The target is an SCP2 domain-containing protein from a Verrucomicrobiales bacterium, and the sequence used may be just one domain of it. The binding site is built mostly from helices, with a few strand and loop residues alongside. All structures and binding effects described here were computed, not observed in an experiment.

Target sequence: MQGTEAVNEKYEFCSKKWVAHAKAYLKDAAVGEDLSDISVTFNEVFSDAPAHLDPDDEGRIGWYLRVEGGKVEVERGILDSADLTITVDYATVLPLARMVFEDNPKAAAEAQETMTAAAIAGKMKREGNDAAMASLSFMGGLHDALARRTA

The starting design was a helical minibinder of 89 residues: MTLEEFLKKLKKINEKGIEKIEKSDDLEELEEIVMEASRKNFKLFLEFAAEVKKSGGKPEKKLAGLLQFFFFHFFPFKLLDKYQKKKKN

Structure prediction before any mutation:
């Protein structure tokens, strides 16, 4: 890791800098993992995104993960098709994106209920195969790592 | 409880929830079935996580991966799929 980033610098959720940090985390977390037989693509898409984050014509921003041929690719943007796409309302997920769950089971339970209620209300949807993510256990610490850095 | 035991119990909760969804035509009841299954799944996860912590282990890659995996899979997507299909009818 190179550069001028301060410890505890925070980034706006799903901004270019936020995704760059997610990329750095995931590439490091993948070191030493045997990914040679894994072929998985994943989109996380946020609807009704703030205008200053340069959403598309449908008001969406996002980031994606591609694991293929032993390589990990993470970029801001939305793949046209992925093995799993999760779409969620930006304002609905933002408080949860800031929330660290480690050693805080009450916060984690509240987040789970919030997301279940959002899905019931149509503010979150899944397209594709969630079982695809089971092979990506190396990314299990991603949420808390990003939450500590999310403004 | 072992990871295999935990996953088997999660599957059983979801299967019971799907069975209840199949027997109900009441939207409010369907919503409660989904919420209750989500609560049961997550309560079971917290019990499993607490047992791992009591064993004196630090979070390992496998447990960290389990937390991310369970965020996606505790979220009862199969139940939500059944709910959404029934809601449309």
């Amino acid at each position: 890791m190179q550069g001028t980033e301060a410890v505890n610098e925070k980034y706006e959720f799903c901004s270019k800098k936020w995704v760059a940090h997610a990329k750095a985390y995931l590439k490091d977390a993948a070191v030493g993992e045997d990914l040679s037989d894994i072929s998985v693509t994943f989109n996380e898409v946020f609807s009704d995104a703030p205008a200053h984050l340069d959403p598309d014509d449908e008001g969406r921003i996002g980031w994606y993960l591609r694991v293929e041929g032993g390589k990990v690719e993470v970029e801001r943007g939305i793949l046209d098709s992925a093995d799993l796409t999760i779409t969620v309302d930006y304002a609905t997920v933002l408080p949860l994106a800031r929330m660290v769950f480690e050693d805080n089971p009450k916060a984690a339970a509240e987040a789970q209920e919030t997301m279940t209620a959002a899905a019931i209300a149509g503010k979150m949807k899944r397209e594709g195969n969630d079982a695809a993510m089971a092979s990506l256990s190396f990314m299990g610490g991603l949420h808390d790592a990003l939450a500590r850095r999310t403004a | 409880m072992t990871l295999e035991e935990f996953l088997k119990k999660l599957k059983k909760i979801n299967e019971k929830g799907i069975e209840k969804i199949e027997k109900s035509d009441d939207l409010e009841e369907l919503e409660e079935i989904v919420m209750e299954a989500s609560r049961k799944n997550f309560k079971l996860f917290l019990e499993f996580a607490a047992e791992v912590k009591k064993s004196g282990g630090k979070p390992e890659k496998k447990l960290a991966g389990l937390l991310q995996f369970f965020f996606f899979h505790f979220f009862p997507f199969k139940l939500l799929d059944k709910y959404q299909k029934k809601k449309k009818n």

Its second helix lay along the target's A108 to I120, with a salt bridge to the target's E113. Its third and fourth helices presented a cluster of phenylalanines to the target's I86, M115, M124 and their neighbors. Each variant made one change to the running best, initially this design. Below, residues belong to the binder unless marked as the target's.

## Variant 1: A64L

Set against the running best, A64L was predicted to bind about equally well. A64, in the third helix, only grazed the target's G140 and G141. The larger leucine found no lasting partner, and F75 lost touch with the target's M124. The starting design stayed.

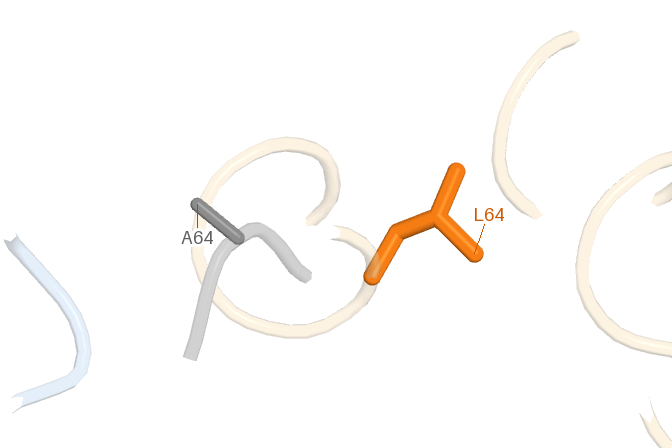
A64L with the old binder laid onto the new pose, the old side chain gray and the new one orange; target residues, blue in these close-ups, are too distant to appear. Here and below, any dashes link polar atoms that lie close in one sampled model; some don't hold up in repeat predictions, and the text doesn't count them.

## Variant 2: Q84F

With Q84F, the modelled interface was better than that of the running best. Glutamine in the fourth helix had hardly reached the target's A119 and I120, whereas phenylalanine rested against both. L80 also gained contact with that isoleucine, though F77 left the target's D130. The ring probably covered this nonpolar patch better than an amide could. Q84F was carried forward.

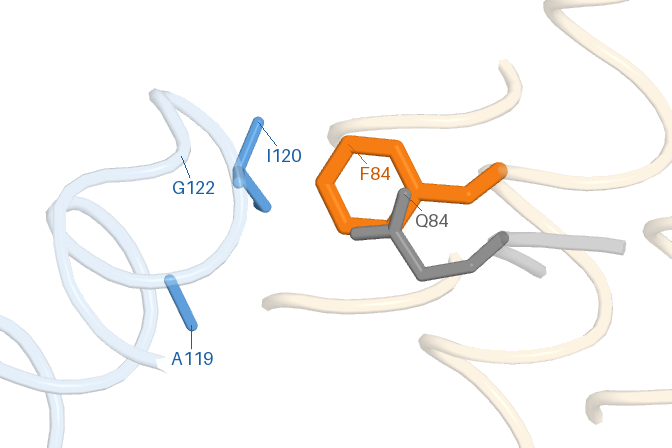
Q84F beside the target's A119, I120 and G122.

## Variant 3: F72W

The F72W change seemed to hurt predicted binding. In the third helix, F72 had nestled against the target's L84, I86 and D130. Tryptophan kept only the isoleucine and reached the target's E44 instead, suggesting that its larger double ring fitted this spot less well.

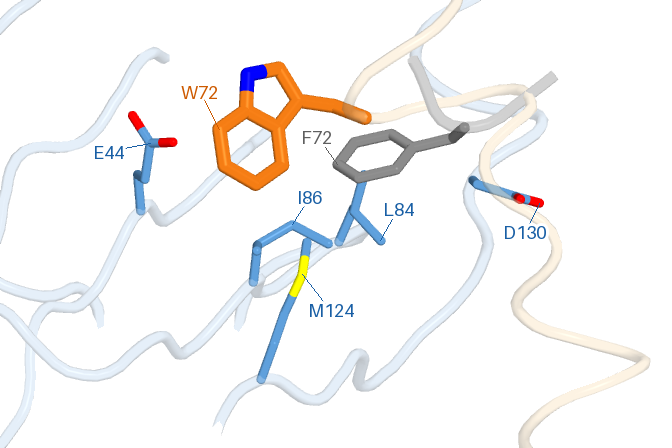
F72W with the target's E44, L84, I86, M124 and D130.

## Variant 4: F74P

F74P showed reduced binding in the model. F74, at the end of the third helix, had leaned on the target's Q112 and hydrogen-bonded to it through the backbone. Proline lost both interactions and merely brushed the target's D130. With no backbone NH and a constrained geometry, it may also have disturbed F75, which lost the target's M115.

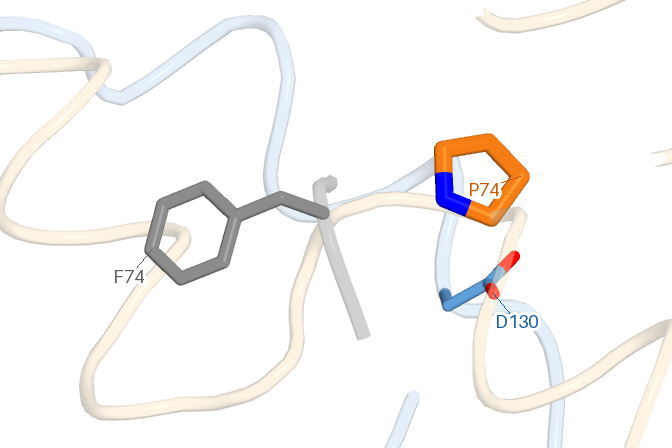
F74P near the target's D130, with the old binder laid onto the new pose.

## Variant 5: F77R

The binding outlook for F77R was likely negative. F77, in the fourth helix, had lain against the target's M124 and R126. Arginine kept the latter and added a salt bridge to the target's D130 and a hydrogen bond to the target's G128 backbone. But the pose moved, and F75 lost the target's M115 and T116. The polar gains apparently did not repay the lost packing.

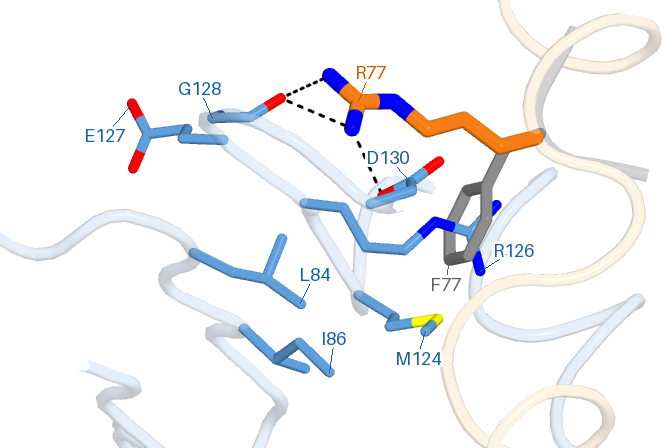
F77R among the target's M124, R126, G128 and D130.

## Variant 6: F42V

F42V was computed to be a weaker binder than the running best. In the second helix, F42 had covered the target's A108, A109 and Q112. The shorter valine touched the target's A109 and E113 in a shifted pose, which cost S38 its hydrogen bond to the target's Q112 and brought E60 near the target's like-charged D103. The ring's reach probably mattered.

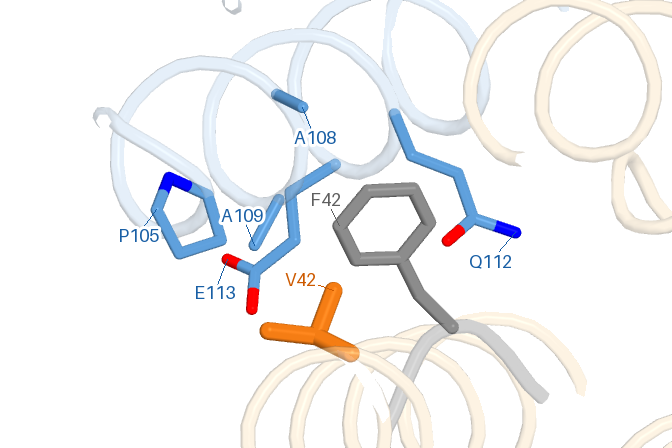
F42V facing the target's A108, A109, Q112 and E113.

## Variant 7: L80S

The predicted interface for L80S was far worse. L80, in the fourth helix, had sat on the target's A119 and I120. With serine, the complex could not be modelled reliably, so its contacts are unknown. A small polar side chain would plausibly leave this greasy patch poorly covered.

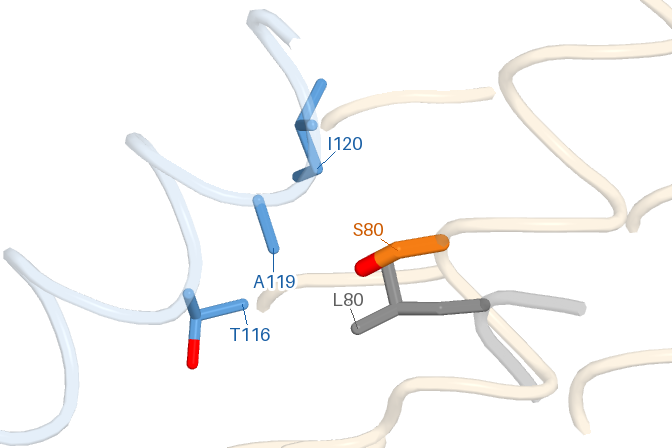
L80S with the target's T116, A119 and I120.

## Variant 8: M35L

In the model, M35L appeared to hurt. M35, in the second helix, had spanned the target's E113, T116 and I120, and leucine retained just the last two. Both side chains are nonpolar, so methionine's extra length and flexibility may explain the difference.

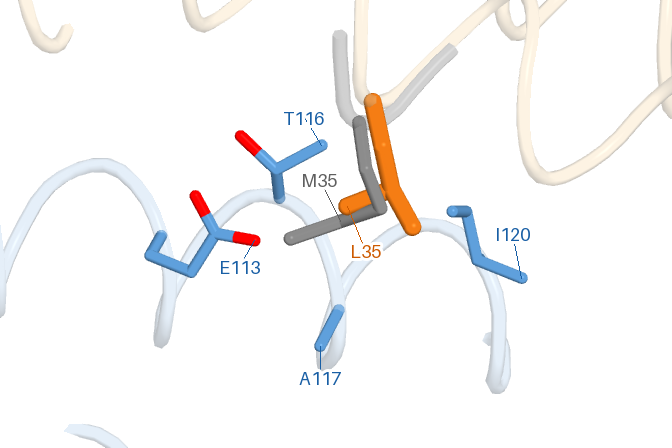
M35L against the target's E113, T116, A117 and I120.

## Variant 9: D81W

D81W showed greatly reduced predicted binding. D81, in the fourth helix, had formed a salt bridge with the target's R126. Tryptophan made no stable contact in return, the binder moved, and L80 lost the target's I120. A negative charge likely suited this position better than aromatic bulk.

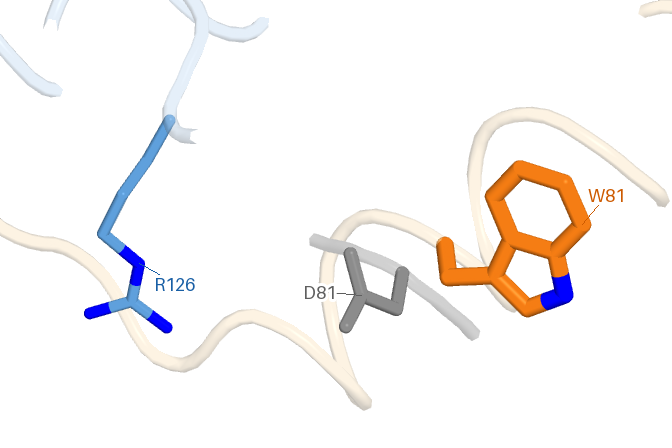
D81W near the target's R126.

## Variant 10: S38N

For S38N, the computed binding outlook was negative. S38, in the second helix, had hydrogen-bonded to the target's Q112 and T116, while asparagine held only the threonine. M35 and L80 each lost a contact too. The compact hydroxyl probably fitted between its two partners better than the longer amide.

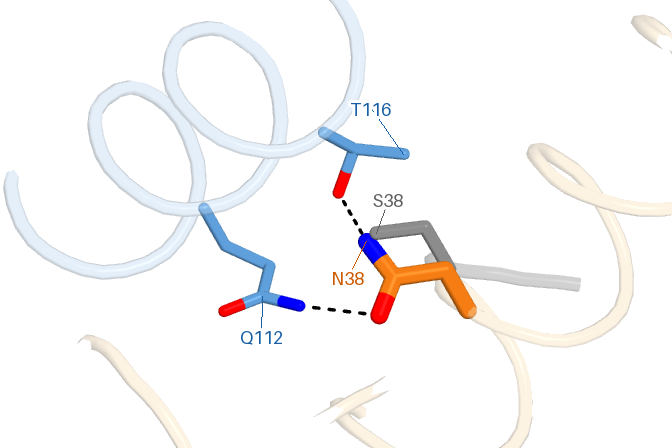
S38N with the target's Q112 and T116.

## Variant 11: K62R

Compared with the running best, K62R was predicted to be a stronger binder. In the loop before the third helix, lysine had formed a salt bridge with the target's E33 and touched the target's S137. Arginine gave up both to lie against the target's E102. Meanwhile L63 and L67 gained the target's P105 and F101, respectively, and S38 added a backbone-mediated hydrogen bond to the target's Q112. The charge was unchanged, so the benefit may have come from this closer seating. K62R joined Q84F in the running best.

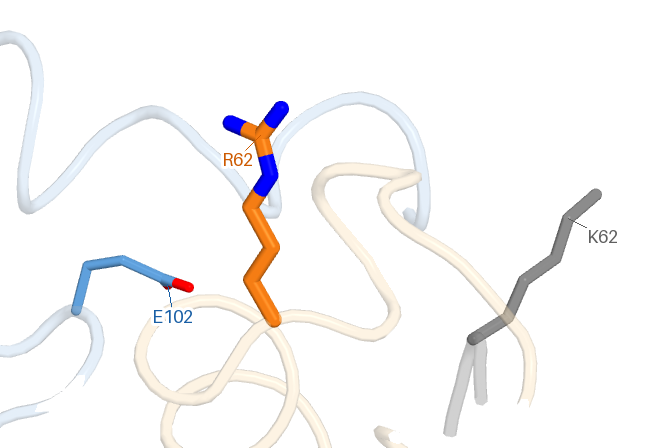
K62R beside the target's E102, with the old binder laid onto the new pose.

## Variant 12: F70L

F70L gave a much poorer modelled interface than the running best. Neither side chain at this third-helix position held a steady contact with the target, yet the pose changed, and L63 and L67 lost the target's P105 and A108, respectively. Direct contacts do not explain this, although the ring may have supported the binder's own fold.

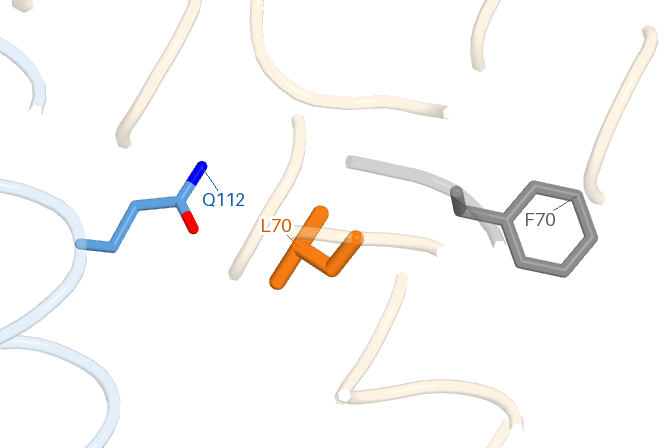
F70L near the target's Q112.

## Variant 13: F42H

The F42H change seemed to weaken computed binding. Histidine kept phenylalanine's contacts with the target's A108, A109 and Q112, and added a hydrogen bond to the A109 backbone. However, the binder shifted, breaking the backbone hydrogen bond between G65 and the target's G140. Together with the valine result, this suggested a preference for a side chain both large and nonpolar.

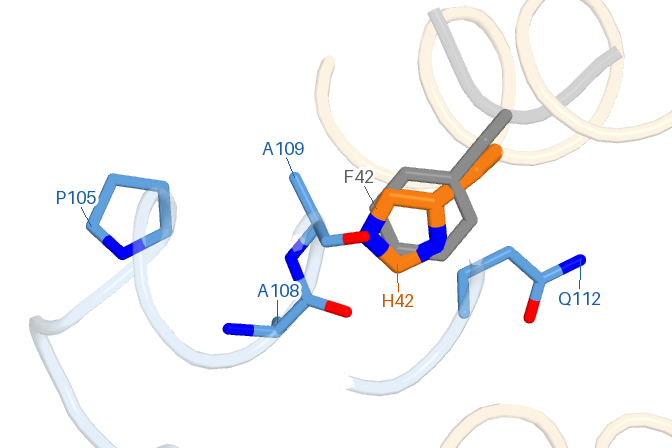
F42H facing the target's P105, A108, A109 and Q112.

## Variant 14: T2S

T2S showed sharply reduced binding in the prediction. Neither threonine nor serine, near the binder's N-terminus, had a lasting contact with the target. The pose nevertheless moved, and L46 and L63 both left the target's P105. The contacts offer no explanation for so large an effect from this position.

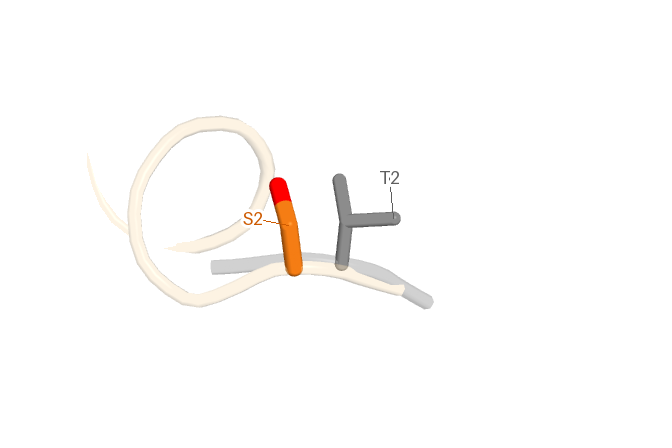
T2S with the old binder laid onto the new pose and no target residue close enough to draw.

## Variant 15: F77R

Tried on the running best that now carried K62R, F77R had a strongly negative predicted outlook. Arginine again bonded to the target's D130 and G128, but this time lost packing against both the target's M124 and R126. The pose shifted, and L63, G65 and L67 lost contacts. In both backgrounds, the flat nonpolar ring appeared more useful than new polar bonds.

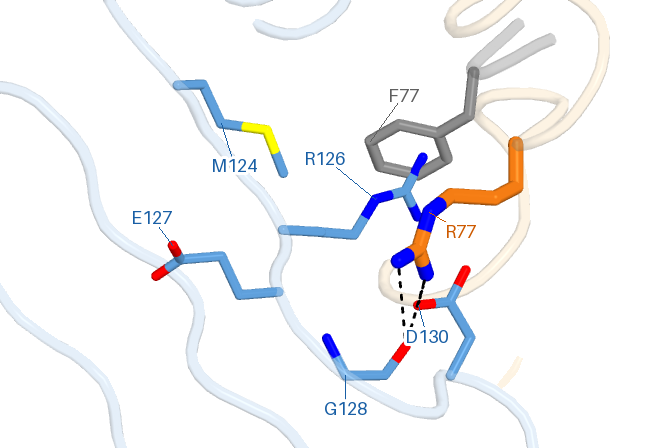
F77R with the target's M124, R126, G128 and D130.

## Variant 16: L46Q

L46Q was expected to bind more weakly than the running best. L46, in the second helix, had rested on the target's P105. Glutamine hydrogen-bonded to that proline's backbone instead, and as the binder moved, L63 lost the proline too. Its nonpolar ring was probably better served by leucine.

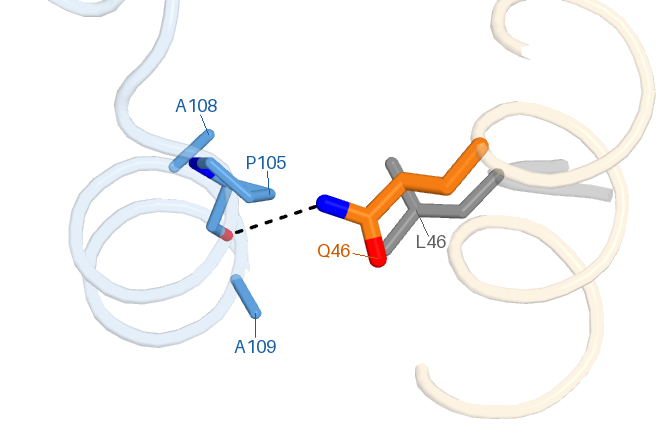
L46Q near the target's P105, A108 and A109.

## Variant 17: F72V

The computed interface for F72V was far worse. Valine lost all of phenylalanine's packing against the target's L84, I86 and D130, and only skimmed the target's M133 in an altered pose. Since tryptophan had also fared worse, this spot seemed to select for size and shape as well as greasiness.

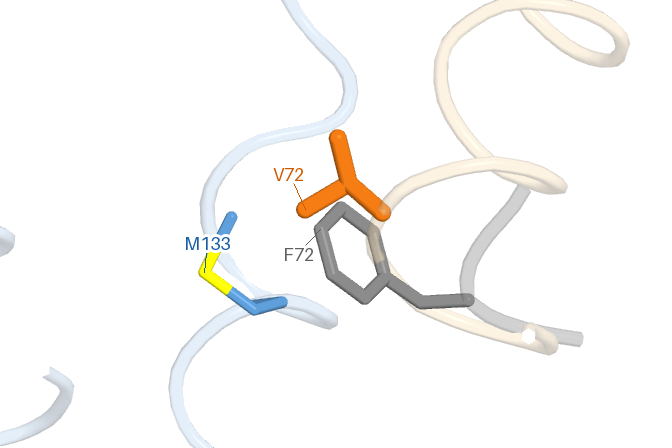
F72V near the target's M133, with the old binder laid onto the new pose.

## Variant 18: L80Q

L80Q seemed to hurt predicted binding badly. As with serine, replacing the leucine that covered the target's A119 and I120 left no trustworthy model of the complex. Glutamine is much nearer to leucine in size, so the loss of nonpolar character was the likelier common cause.

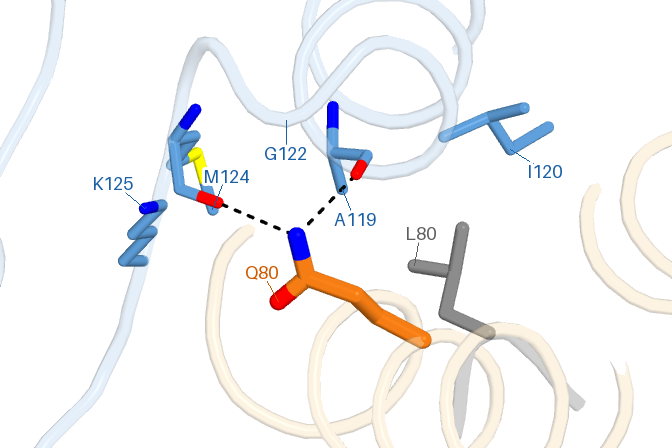
L80Q with the target's A119, I120, G122 and M124.

## Variant 19: F71G

F71G showed a steep drop in modelled binding. F71, in the third helix, had only lightly touched the target's M124, and glycine held no stable contact. The pose shifted, with L63, G65 and L67 losing partners. One faint contact hardly accounts for this, but glycine may have loosened the helix or removed internal packing.

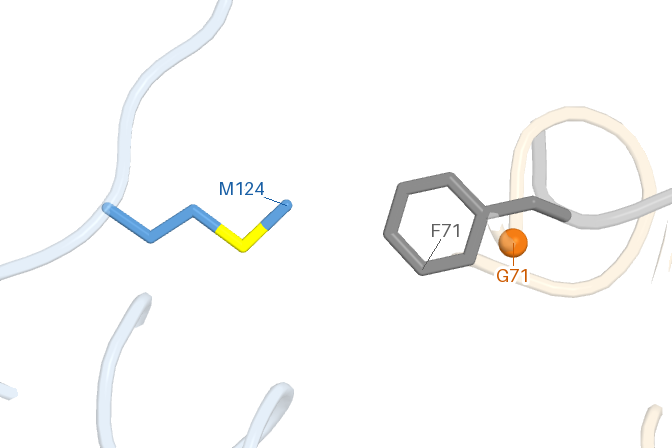
F71G near the target's M124.

## What this target wants

The best design overall was Q84F/K62R. It was predicted to bind far better than the start, and its interface was modelled with confidence.

Final sequence: MTLEEFLKKLKKINEKGIEKIEKSDDLEELEEIVMEASRKNFKLFLEFAAEVKKSGGKPEKRLAGLLQFFFFHFFPFKLLDKYFKKKKN

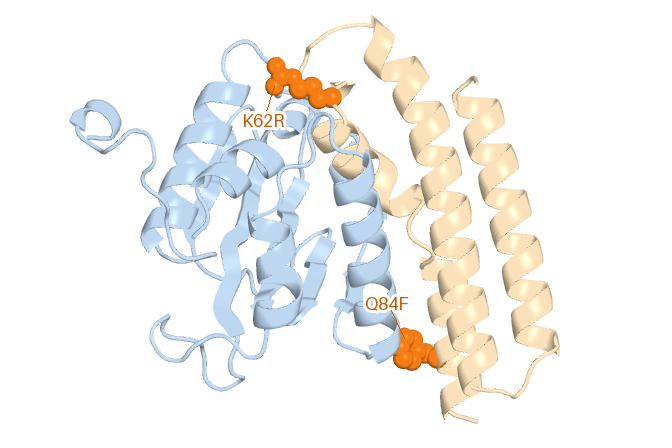
The whole final complex, with the target pale blue, the binder pale orange and the changed side chains at 62 and 84 as orange spheres.

The predictions favored nonpolar cover for the target's A119 and I120, supplied by L80 and F84, with the long M35 reaching in from the second helix. They favored phenylalanine at 42 over the target's A108 and A109, at 72 against the target's L84 and I86, at 74 beside the target's Q112, and at 77 on the target's M124 and R126. Leucine at 46 suited the target's P105.

Among polar residues, the models preferred a small serine at 38 between the target's Q112 and T116, and arginine at 62 beside the target's E102. They also favored keeping aspartate at 81, although its salt bridge to the target's R126 was absent from the final model.

The predictions argued against trading nonpolar packing for hydrogen bonds or salt bridges, resizing the ring at 72, or putting proline at 74. They also favored leaving T2, F70 and F71 alone, since having little contact with the target did not make a position safe to change.